The target is a bacterial DUF2155 domain-containing protein.

Target sequence: MKFFKPLPTHCLFAVACLTGYLSGVSASFAQETTRLSNPVAVFSGLDKITGRITTFDVYIGETYQFGALQVTPRVCYSNSADEATRTDGFVEVNEITLDKKIKRIFTGWMFADSPGLNAVEHPIYDVWLKDCKQKSKVPAPQ

Starting binder sequence: KIIIIITIHIYYLIIKSYVYSYYERLIERFEENIRRLKRGGGNSRERRMVIRRLKRSAERLEEEMERAMERMEALYLALMLIVLAA

The two are predicted to dock like this:
């Protein structure tokens, strides 16, 4: 998966090592298609002025206002039986500008184990996906 | 015409100082937050990532300040050329 380049010797050794490693780790290896779709995404937000980090839960499809950012998770997936955390979500982030207009500033995948890959660019506020979970203390919308 | 030239120059200096102070206050705030996060101990991955994002944001603010200064200087020079040509 990481190596699609024409380096057959390195790919062969990598496949052999990965096959042995995966065989030892997953006797039921299946390329991990068993992904949980979670109803709640957990985000962290940074206010760069105060330096404060806030964690907040958002139900899929709902929009949370963090400062000038409107955060809407569309899906949030996690692995059900893998110790390696693979938590990712598709997230839309809008900005409410000073003239009260809404501008889309990010739409794409966020990866909880690699939060530096998502580039929400705002001068004051920052958000990133922290986790996906099945339940939240926040009351569910109805 | 000397009065006009002096007035434009004074306004340029005042506006330049205001713009510089605005960006510098923001940059100093980010730097102070970086220092607080470093003092807090621990080395969580989230803390290190936040420090990197704050550093990158401060660098972007410096770049924006430089561009604003360049634009102000260009406008100032254009105004001075117009006034001197009259």

All structures and binding effects here are computed rather than measured, so they may be mistaken.

## Variant 1

We begin with R29->A + N33->H + E46->R in the binder, and predicted affinity is far lower. Originally, R29 rests against target I49, N33 hydrogen-bonds to the backbone of target K48 and I49, and E46 to target S44 and W128. The variant cannot be placed reliably, so we cannot say which mutation matters most.

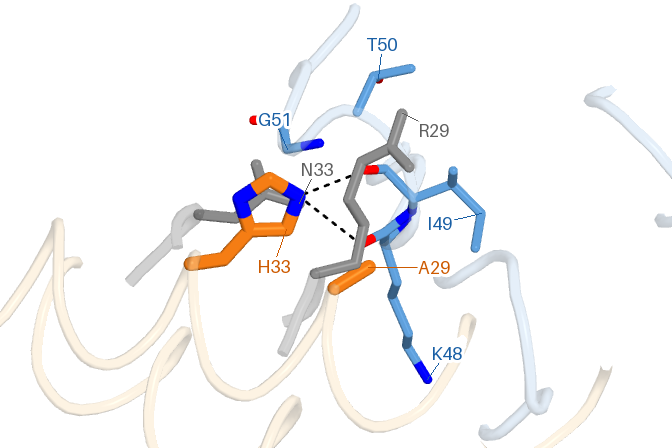
N33->H and R29->A by target K48, I49, T50 and G51, with old side chains gray, new ones orange and target residues blue. Throughout, dashed lines are the polar contacts of just the one model drawn; the discussion ignores those that don't recur across predictions.

## Variant 2

Back on the starting design, M49->G is predicted to destabilize the complex. This methionine, on the binder's second helix, lies against target P115 and W128, while glycine only grazes target G116. Binder R56 gains a hydrogen bond to that residue's backbone, apparently too little to replace the nonpolar packing.

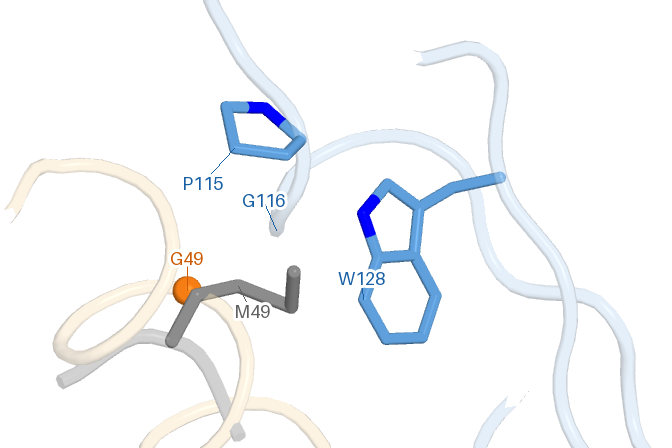
M49->G with target P115, G116 and W128.

## Variant 3

E46->F, also on helix 2, is inferior by the score. The ring reaches target I53 but cannot make glutamate's hydrogen bonds to target S44 and W128. Nearby, binder R45 loses its bond to the backbone of target D113.

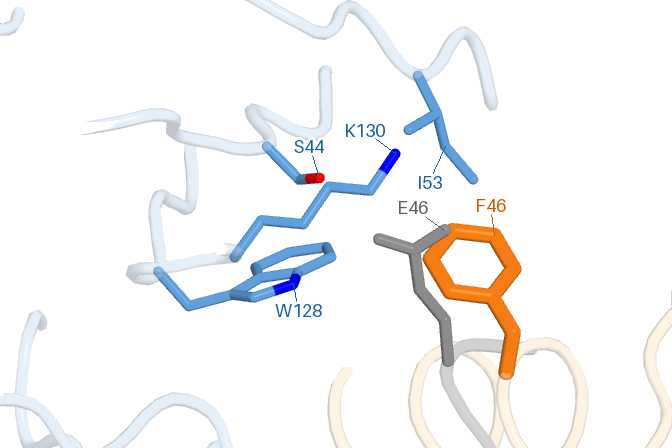
E46->F among target S44, I53, W128 and K130.

## Variant 4

With E46->N, the design is less likely to bind, by the model. Asparagine is polar but shorter, and makes no lasting target contact. Together with phenylalanine, this suggests that the starting design benefits from both glutamate's reach and its hydrogen-bond acceptors.

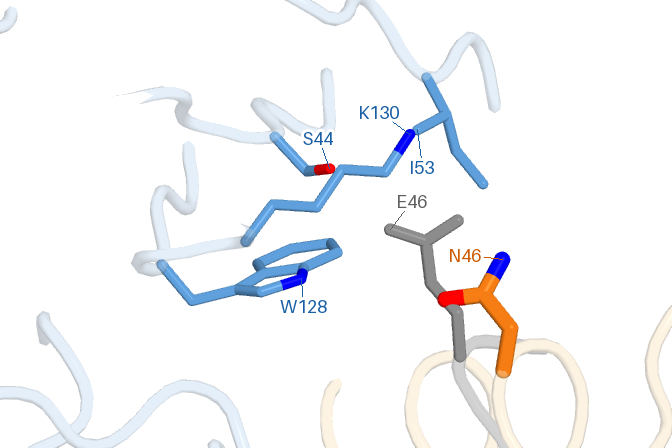
E46->N among target S44, I53, W128 and K130.

## Variant 5

Now take R29->A + L37->Y + V50->I, for which predicted affinity is higher. On helix 1, L37 has no steady partner, whereas tyrosine lies against target G51 and hydrogen-bonds to its backbone. Binder I50 keeps valine's contacts with target L46 and I53, but not W128. As position 29 shrinks, binder L26 and F30 pick up target I49.

The tyrosine is a plausible contributor, though nothing isolates it. All three mutations enter the running best.

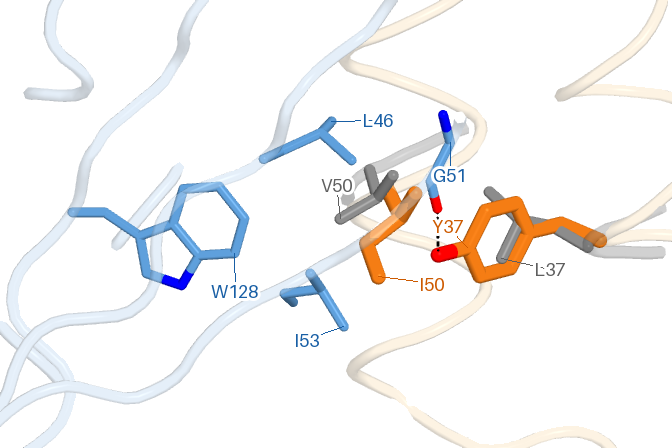
V50->I and L37->Y with target L46, G51, I53 and W128.

## Variant 6

S57->G + R60->L, on helix 2, is predicted to stabilize the complex. The binder gives up serine's hydrogen bond to target K48 and arginine's salt bridge to target E121. In exchange, leucine lies along target E121, H122 and P123, and binder F30 reaches target P123 and I124. Perhaps glycine lets the helix settle against this loop. We carry both mutations forward.

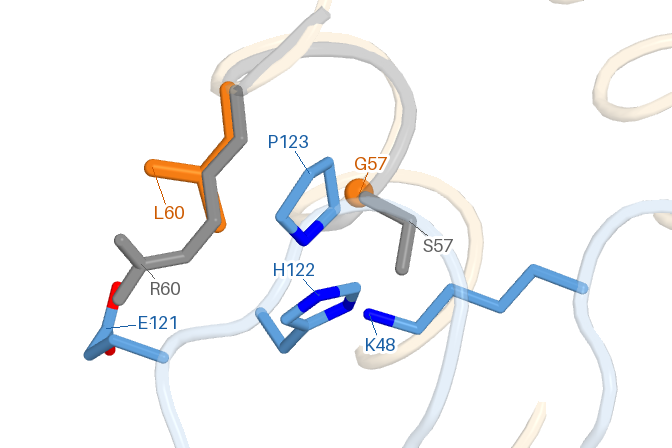
R60->L and S57->G by target K48, E121, H122 and P123, with the old binder overlaid on the new pose.

## Variant 7

F30->I, on helix 1, is superior by the score. Isoleucine keeps the ring's contacts with target K48 and I49 and releases target P123 and I124, while binder L61 now meets I124. The smaller hydrophobic side chain may let the two helices share this surface more comfortably. It joins the running best.

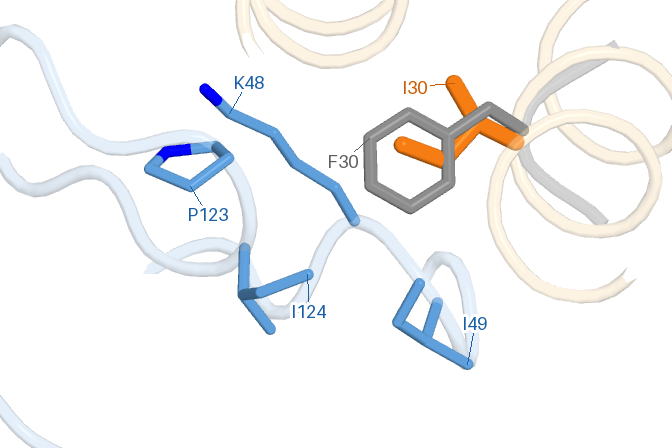
F30->I with target K48, I49, P123 and I124.

## Variant 8

M49->A + R56->E + L60->N is predicted to be strongly deleterious. Three interactions of helix 2 suffer together. Alanine no longer reaches target P115 and W128, the charge reversal removes a salt bridge to target E121, and asparagine keeps only target P123 among leucine's partners. We cannot divide the blame.

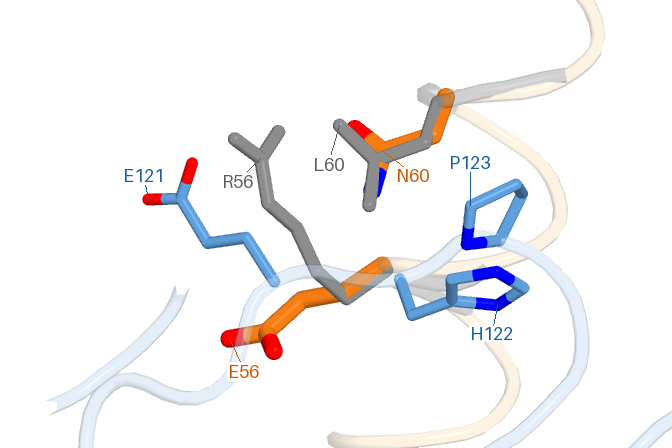
L60->N and R56->E facing target E121, H122 and P123.

## Variant 9

By the model, N33->D + M49->I is far less likely to bind. No trustworthy structure emerges, so we can reason only from the old contacts. Aspartate lacks the amide that can donate hydrogen bonds to the backbone of target K48 and I49, and branched isoleucine may fit target P115 and W128 less well than flexible methionine.

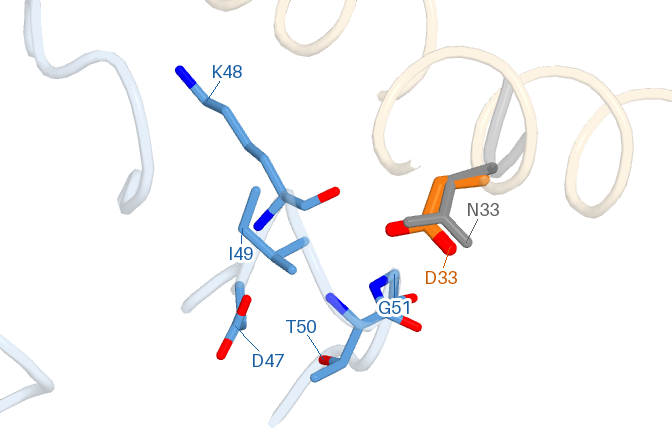
N33->D by target D47 through G51, with the variant overlaid on the earlier design's pose.

## Variant 10

For G57->K + L60->I, predicted affinity is much lower. In the running best, G57 sits close to target K48 and P123, and L60 covers the target's E121 to P123 stretch. Lysine might crowd that space and repel K48, or isoleucine might fit poorly, but the variant's placement is too uncertain to tell.

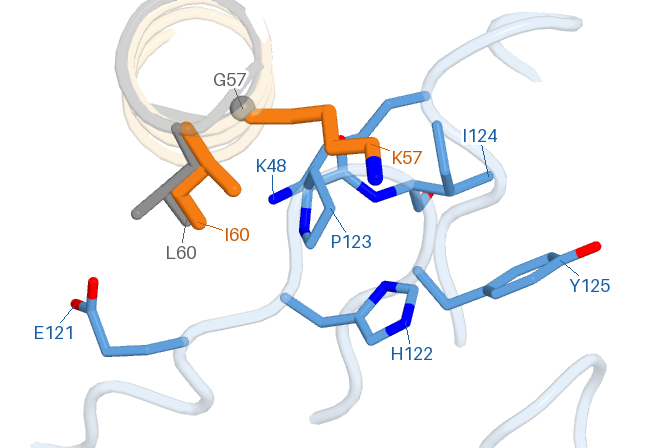
L60->I and G57->K by target K48 and E121 through Y125, with the variant overlaid on the earlier design's pose.

## Variant 11

R53->K + L54->K + L61->A, all on helix 2, is predicted to be deleterious. Binder K53 preserves arginine's contacts, including the salt bridge to target D126. However, position 54 loses target K48, and alanine gives up the packing against target P123 and I124. Binder N33 also shifts its hydrogen bonding to the backbone of target T50. The lost packing seems a likelier cause than K53.

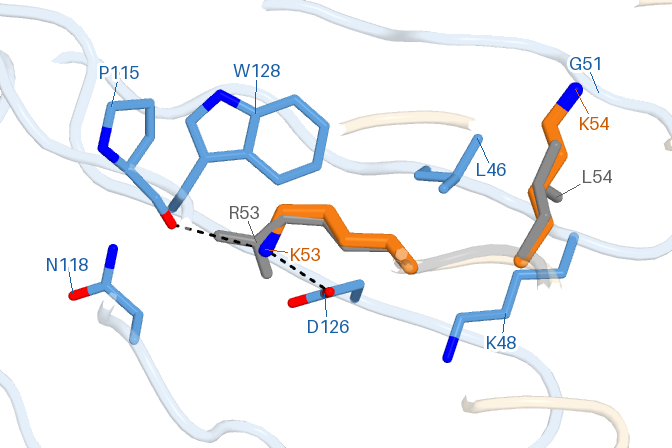
R53->K and L54->K amid target L46, K48, P115, D126 and W128.

## Variant 12

I30->W + M49->F + E64->W is far inferior by the score. Each ring finds target partners: W30 spans K48, I49, P123 and I124, F49 keeps P115 and W128, and W64 meets P123. Yet binder R53 loses its hold on target P115 and W128, and binder L61 leaves target P123. The added bulk may displace useful neighbors.

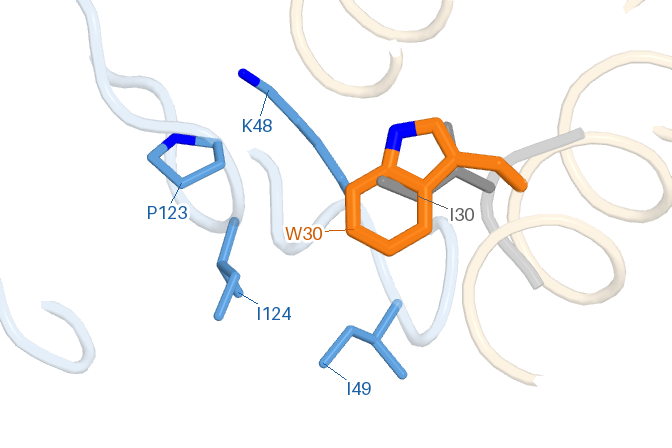
I30->W with target K48, I49, P123 and I124.

## Variant 13

E66->A is predicted to be neutral. Neither side chain at this helix 2 position engages the target steadily, and the running best stands.

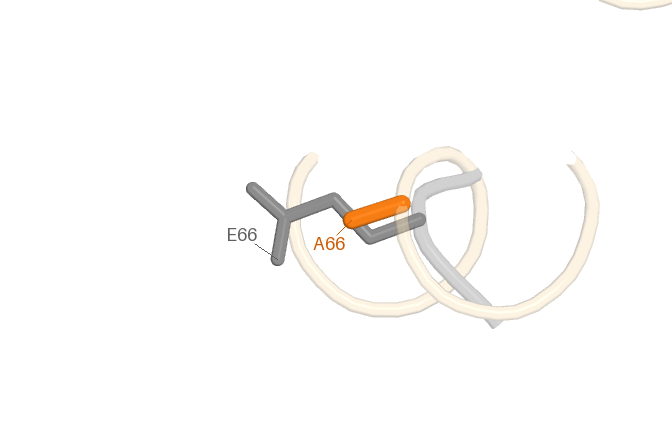
E66->A, with no target residue near enough to draw.

## Variant 14

With R45->K, predicted affinity is about the same, so arginine stays. In the running best, this helix 2 residue only brushes target D113, and lysine does likewise with the same charge.

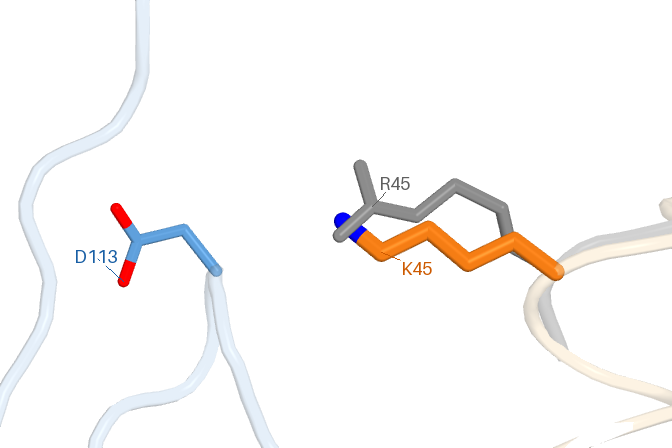
R45->K beside target D113.

## Variant 15

R25->M + E64->D is comparable by the score and is not kept. Binder position 25, on helix 1, has no regular partner either way, and both acids at 64 merely skim target P123.

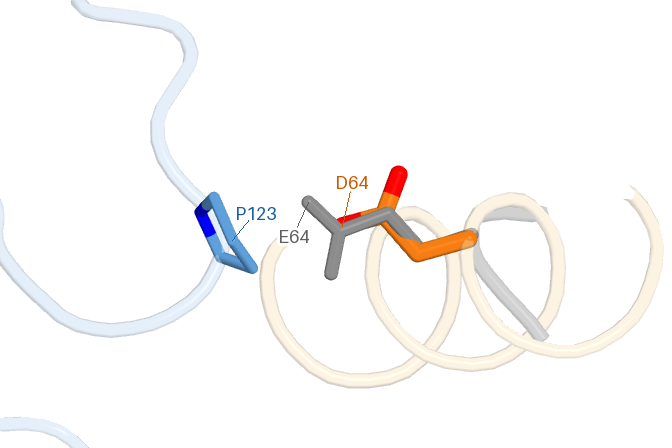
E64->D beside target P123.

## Variant 16

S21->N + A29->K + M72->L is about as likely to bind, by the model, and we leave it behind. Binder positions 21 and 72 stay off the interface. Lysine at 29 touches target I49 more fully than alanine does, perhaps redundantly, since binder L26 and I30 already cover it.

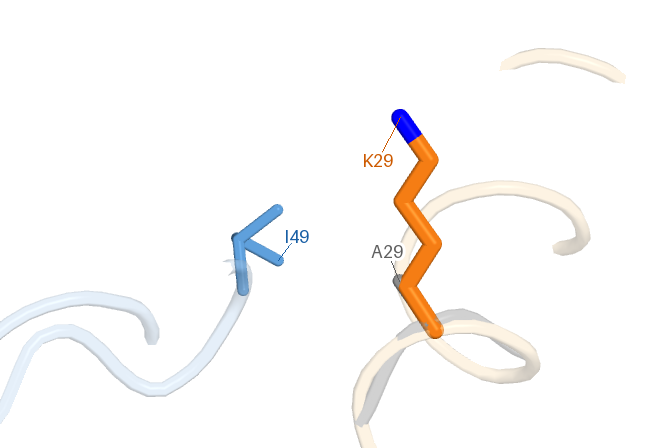
A29->K beside target I49.

## Variant 17

R36->N, on helix 1, is predicted to leave the complex about as stable, and is not adopted. Arginine's hydrogen bond to the backbone of target G51 disappears without replacement. The contacts do not explain why that costs so little.

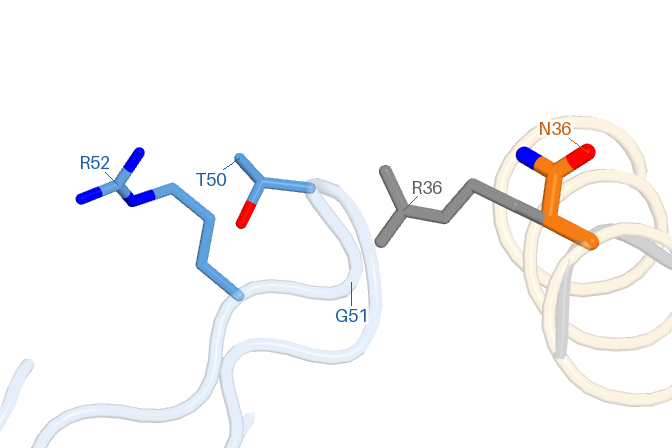
R36->N near target T50, G51 and R52.

## Variant 18

R52->K, on the binder's second helix, is predicted to be neutral. Arginine has only a glancing contact with target G116 and lysine has no steady one, so there is probably little to lose. The running best is unchanged.

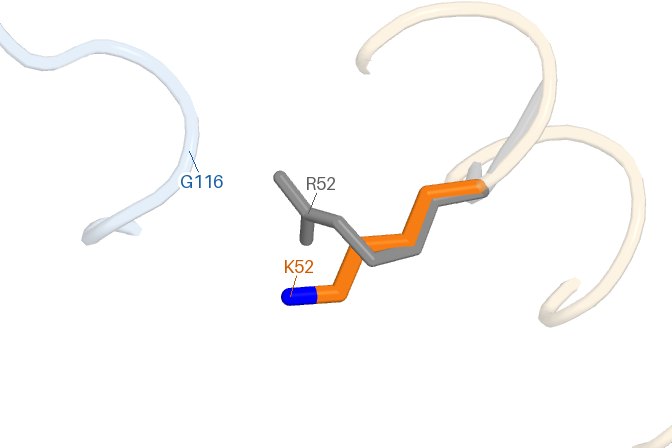
R52->K near target G116.

## What the target wants

The overall best is variant 7, carrying R29->A + F30->I + L37->Y + V50->I + S57->G + R60->L. Its predicted affinity is far higher than the starting design's, and its interface is modelled with confidence.

Final binder sequence: KIIIIITIHIYYLIIKSYVYSYYERLIEAIEENIRRYKRGGGNSRERRMIIRRLKRGAELLEEEMERAMERMEALYLALMLIVLAA

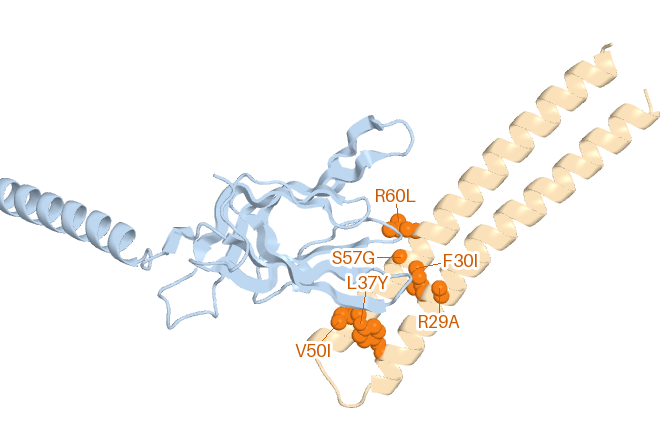
The final complex, with the target pale blue, the binder pale orange and side chains that differ from the start as orange spheres.

On binder helix 1, the predictions favor moderate hydrophobic residues, L26 and I30, against target I49, with N33 and Y37 hydrogen-bonding to the target backbone between K48 and G51.

On helix 2, they favor methionine at 49 against target P115 and W128, and aliphatic residues at 50 and 54 against target I53 and L46. Positive charges at 53 and 56 pair with target D126 and E121. Glycine at 57 accompanies leucines at 60 and 61, which cover the target loop around P123. Most of these preferences come from combined mutations, so individual roles remain inferences.

The predictions argue against stripping the side chain from binder position 49, and against the combinations that bring in several bulky rings, put lysine near target K48, replace binder N33 or reverse the charge of binder R56. They also favor keeping binder E46, at least in the starting design, although it is not among the final contacts. Binder positions 36, 45, 52 and 66 tolerate the substitutions tried, with no predicted gain.